# Mutating a minibinder against SoxZ

The target is a bacterial sulphur oxidation protein SoxZ domain-containing protein.

Target sequence: MARVLINLPKAKRGEIVEIRTLIQHPMETGYRPKGDGTSFPRDIIRNFVCKLNDIEVFRADLFPAIAANPFIAFTIKAEEGGTMTFSWIDDRGTSQTETADFIVE

Starting binder: MRYETTTTVEFRNKKTGEIVRLEATNINPAADAGALAKVRFDQLLAGPDYELVATTTRIRRID

All structures and effects on binding here are a computational model's presumably reasonable guesses, not measurements.

## Step 1: I27S + P29F

Problem: What does I27S + P29F do in the binder's second strand and the following loop?

Solution: Predicted affinity falls, so the starting binder remains the parent sequence, on which mutations are made. Neither version docks convincingly, leaving no contacts to explain the drop, and neither mutation can be blamed alone.

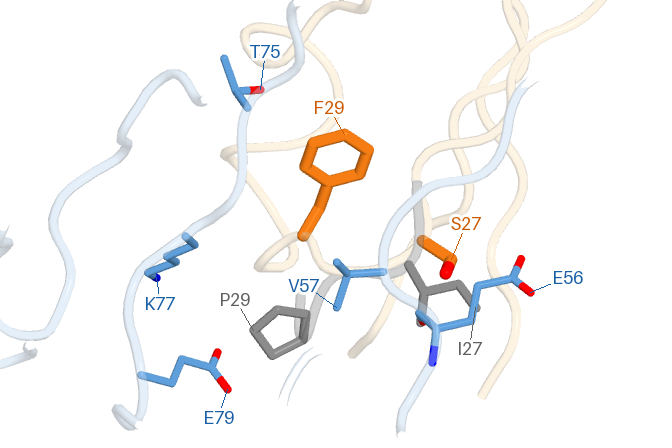
I27S + P29F, with old side chains gray, new ones orange, and target residues, including Val57 and Lys77, blue. Here and below, any dashes link polar atoms that lie close in one sampled model; the description keeps to bonds found in a majority of the models.

## Step 2: N26A

Problem: What happens when N26A removes an amide from the second strand?

Solution: Predicted affinity holds level, and the mutation is dropped. Ala26 grazes target Val57, Phe58 and Thr75, but the parent sequence has no reliable placement for comparison.

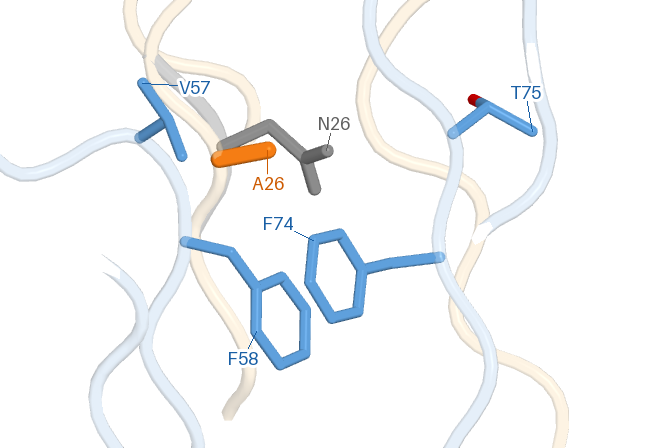
N26A with target Val57, Phe58 and Thr75.

## Step 3: L22F

Problem: How does L22F, an aromatic substitution in the same strand, fare?

Solution: Predicted affinity hardly moves, and leucine stays. With either side chain, the binder's position on the target is uncertain.

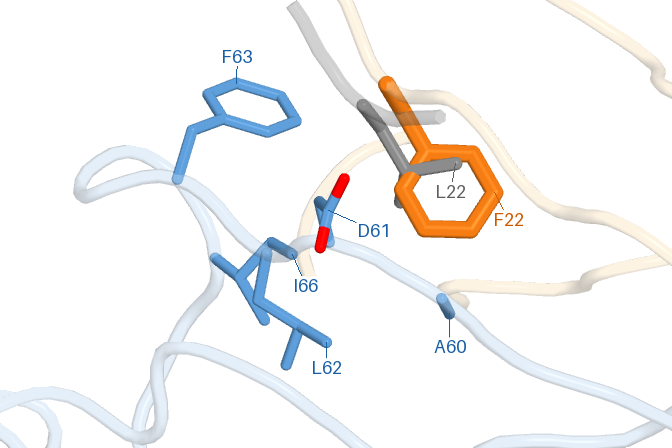
L22F with target Leu62, Phe63 and Ile66.

## Step 4: G34A

Problem: What comes of G34A, which adds a methyl group to the first helix?

Solution: Predicted affinity rises, and this becomes the parent sequence. The binder now docks in a defined way, although Ala34 makes no consistent target contact. Alanine favors helices more than glycine does, so it may steady the binder's fold.

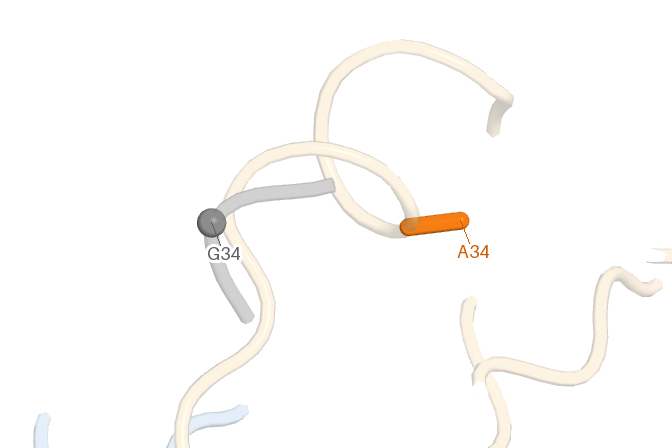
G34A, with the old binder overlaid on the new pose and no target residue near enough to draw.

## Step 5: L22A

Problem: What follows when L22A shortens a second-strand side chain?

Solution: Predicted affinity is about the same, so leucine stays. Both residues rest against target Phe63, suggesting that a small nonpolar group suffices. Binder Leu45 loses contact with target Ile66 at no evident cost.

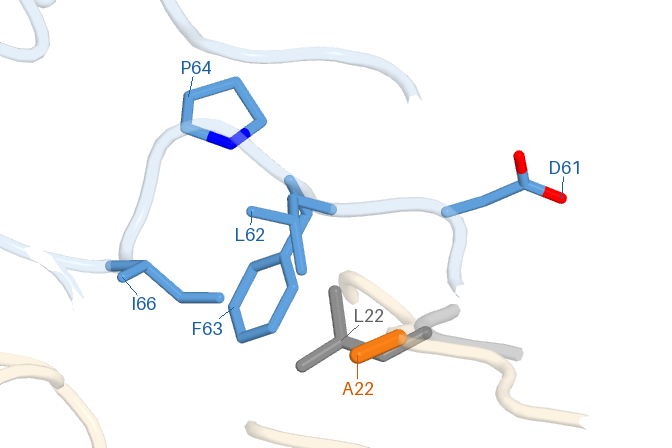
L22A with target Leu62, Phe63 and Ile66.

## Step 6: L22K

Problem: And if L22K puts a positive charge there?

Solution: Predicted affinity falls sharply, and the mutation is discarded. Leu22 lies against target Phe63, whereas the lysine variant finds no dependable placement. Burying a charge on this hydrophobic patch is probably too costly.

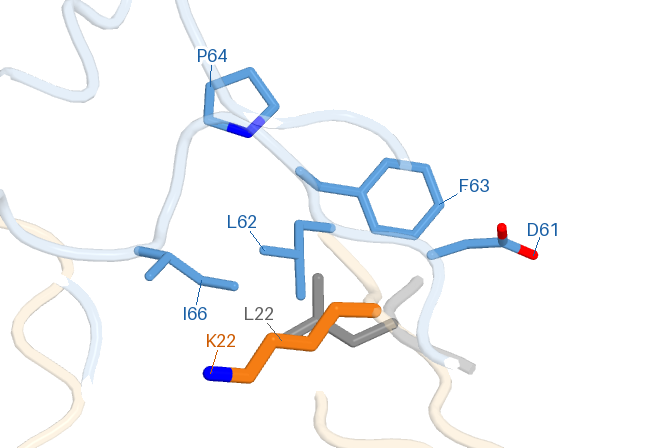
L22K with target Leu62, Phe63 and Ile66.

## Step 7: D32E

Problem: What does D32E, a longer acid in the first helix, change?

Solution: Predicted affinity stays flat, and aspartate is retained. Target Lys77 loses both its salt bridge to binder Asp32 and its contact with binder Pro29, and binder Leu45 leaves target Ile66. This particular bridge seems to contribute little.

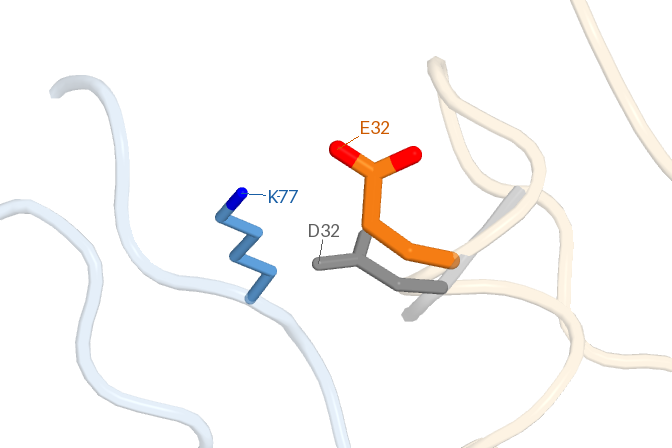
D32E with target Lys77.

## Step 8: R2Y

Problem: What is the effect of R2Y, near the binder's N-terminus?

Solution: Predicted affinity falls, so arginine stays. Arg2 only brushes target Ile55 and Glu56, while tyrosine has no lasting contact, and binder Leu45 parts from target Ile66. Lost attraction to Glu56 may matter, but such faint contacts explain little.

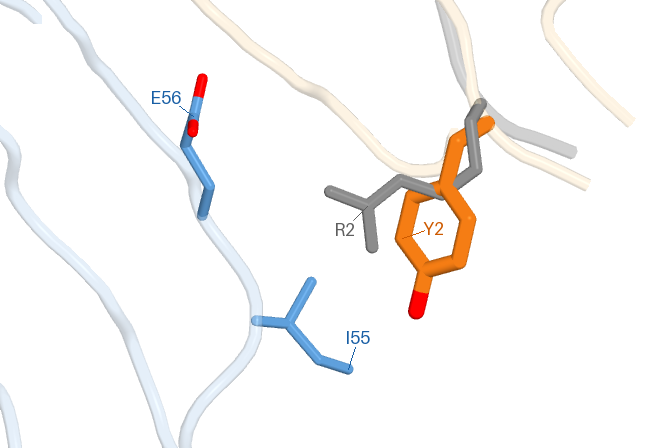
R2Y with target Ile55 and Glu56.

## Step 9: T25R

Problem: How does the second strand respond to T25R?

Solution: There is no real change in predicted affinity, and threonine remains. Either residue lies against target Arg59 and shares a backbone hydrogen bond with it. Arginine brings like charges together, and binder Glu4 loses its salt bridge to Arg59, so the preserved backbone pairing may matter more.

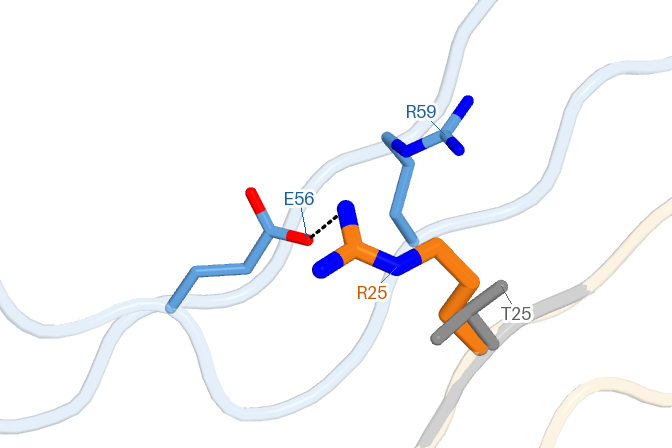
T25R with target Glu56 and Arg59.

## Step 10: A24V

Problem: What about A24V, a branched side chain one position earlier?

Solution: Predicted affinity falls, and valine is rejected. Ala24 nestles against target Phe58 and Ala60, but with valine the docking becomes uncertain. The space may fit little more than a methyl group.

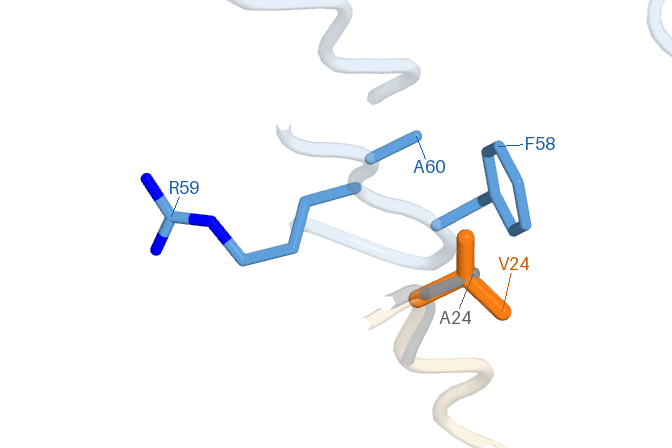
A24V with target Phe58, Arg59 and Ala60.

## Step 11: N26A

Problem: What does N26A do now that the parent sequence carries G34A?

Solution: This time predicted affinity falls, so asparagine stays. Asn26 touches target Phe58 and hydrogen-bonds to the backbone of target Thr75. Alanine's side chain cannot form that bond, and the defined docking disappears. In step 2 there was presumably no settled interface to lose.

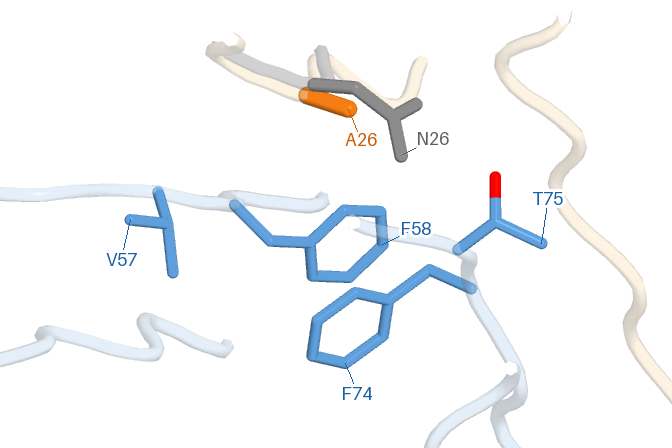
N26A with target Phe58, Phe74 and Thr75.

## Step 12: F41W

Problem: What results from F41W, a larger ring in the loop after the third strand?

Solution: Predicted affinity is essentially unchanged, and phenylalanine is kept. Phe41 sits against target Ala60, Leu62, Ile66 and Ile72, while tryptophan holds no stable contact, and binder Pro29 leaves target Lys77. The contacts do not explain why these losses are tolerated.

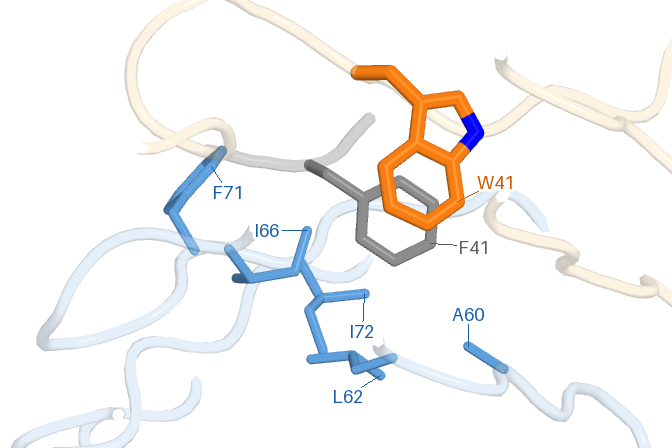
F41W with target Ala60, Leu62, Ile66 and Ile72.

## Step 13: A24E

Problem: What if A24E places an acid in the second strand?

Solution: Predicted affinity falls steeply, and alanine stays. Its fit against target Phe58 and Ala60 gives way to an unreliable docking. Glutamate probably crowds the site, as valine may, and also buries a charge.

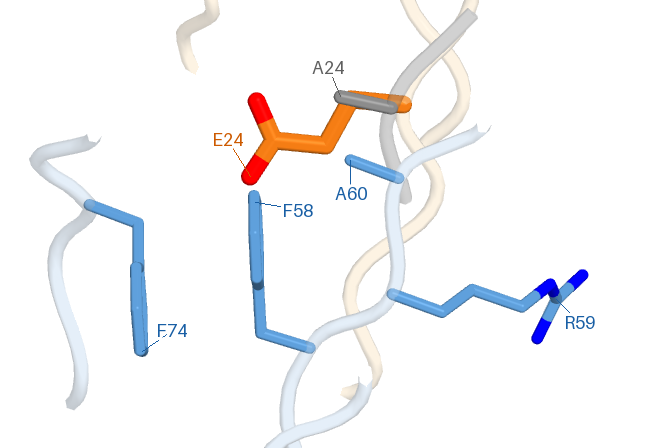
A24E overlaid on the earlier design's pose, with target Phe58, Ala60 and Phe74.

## Step 14: F11S + G47N

Problem: How does F11S + G47N, in the first strand and the loop after the second helix, turn out?

Solution: Predicted affinity rises, and both mutations enter the parent sequence. Position 11 has no persistent target contact before or after, while Asn47, unlike glycine, skims target Ala65. Hydrogen bonds appear from binder Glu18 to target Tyr31 and from binder Gln43 to the backbone of target Asn69, though binder Leu45 leaves target Ile66. The gain may be indirect, and neither mutation can be credited alone.

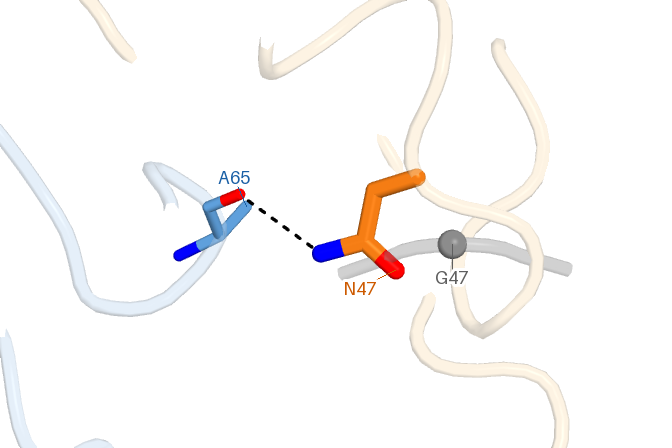
G47N with target Ala65.

## Step 15: A30D

Problem: What happens when A30D adds an acid to the loop before the first helix?

Solution: Predicted affinity rises greatly, giving a new parent sequence. Ala30 scarcely reaches target Lys77, but Asp30 forms a salt bridge with it, replacing the one from binder Asp32. Position 30 probably presents the charge with better geometry.

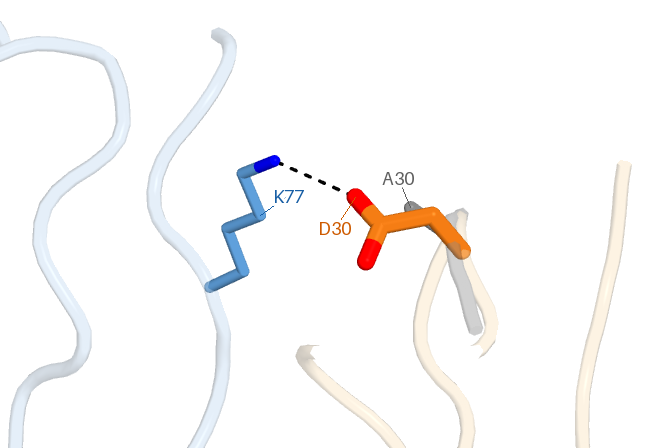
A30D with target Lys77.

## Step 16: K38H

Problem: What does K38H do in the third strand?

Solution: Predicted affinity holds steady, and lysine stays. Histidine loses the packing against target Thr75 but keeps the backbone's hydrogen bonds to it, which seem to be what counts here.

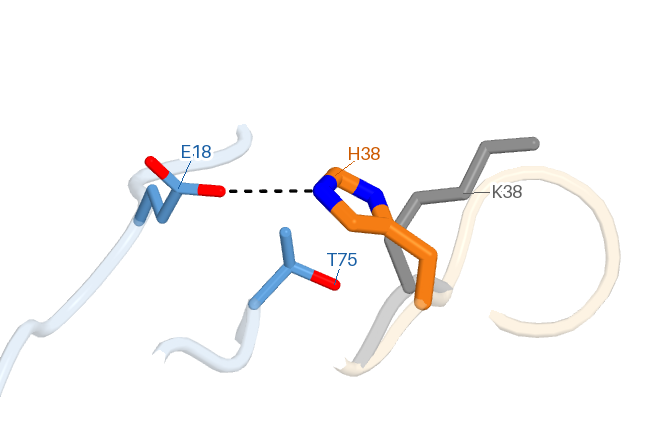
K38H with target Glu18 and Thr75.

## Step 17: D42P

Problem: How does D42P fare at the start of the second helix?

Solution: Predicted affinity rises, and proline is carried forward. It still leans on target Phe71 but, lacking an amide hydrogen, gives up the backbone hydrogen bond to it. Binder Gln43 gains a hydrogen bond to the backbone of target Ala68. Proline often suits a helix's first turn and may hold its neighbor in position.

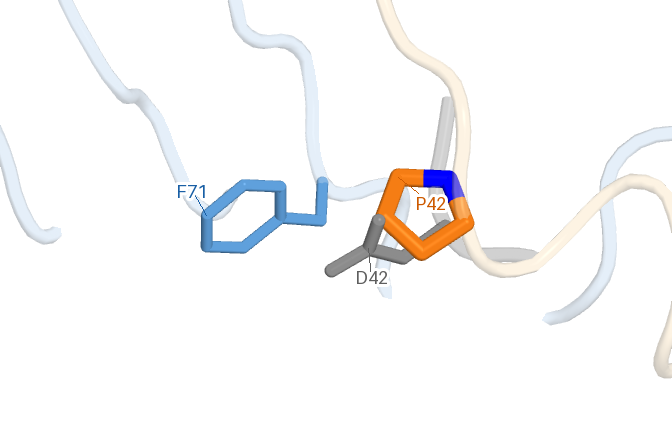
D42P with target Phe71.

## The final design

The best design carries F11S + A30D + G34A + D42P + G47N, with a confidently modelled interface and a predicted affinity far above the starting binder's.

Final sequence: MRYETTTTVESRNKKTGEIVRLEATNINPDADAAALAKVRFPQLLANPDYELVATTTRIRRID

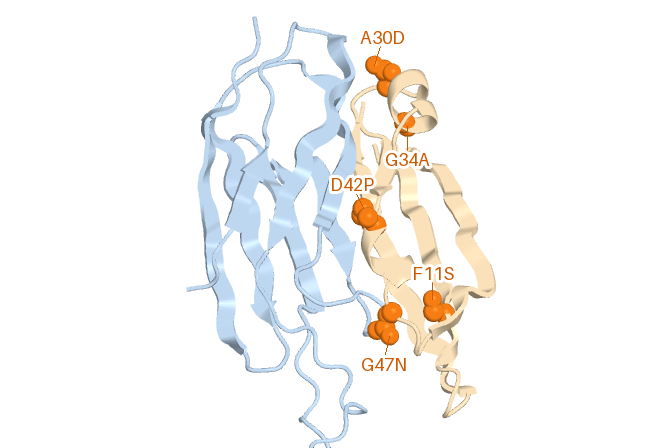
The final complex, with the target pale blue, the binder pale orange and the mutated side chains as orange spheres.

## What this target wants

The predictions favor a binder that pairs backbones with two target strands. Binder residues 23, 25 and 27 bond to target Asp61, Arg59 and Val57, and binder residues 38 and 40 to target Thr75 and Ala73. The side chains at 25 and 38 allow some latitude.

They also favor nonpolar binder residues on the hydrophobic surface: alanine at 24 against target Phe58 and Ala60, and leucine or alanine at 22 against target Phe63. Binder Phe41 and Leu44 cover target Ile66. The favored polar contacts are binder Asn26 to the backbone of target Thr75, Asp30 to target Lys77, and Gln43 to the target backbone around Asn69. Alanine at binder position 34 and proline at 42 help too, probably by steadying the helices.

The predictions argue against lysine at binder position 22, bulk or negative charge at 24, loss of the amide at 26, and tyrosine in place of Arg2.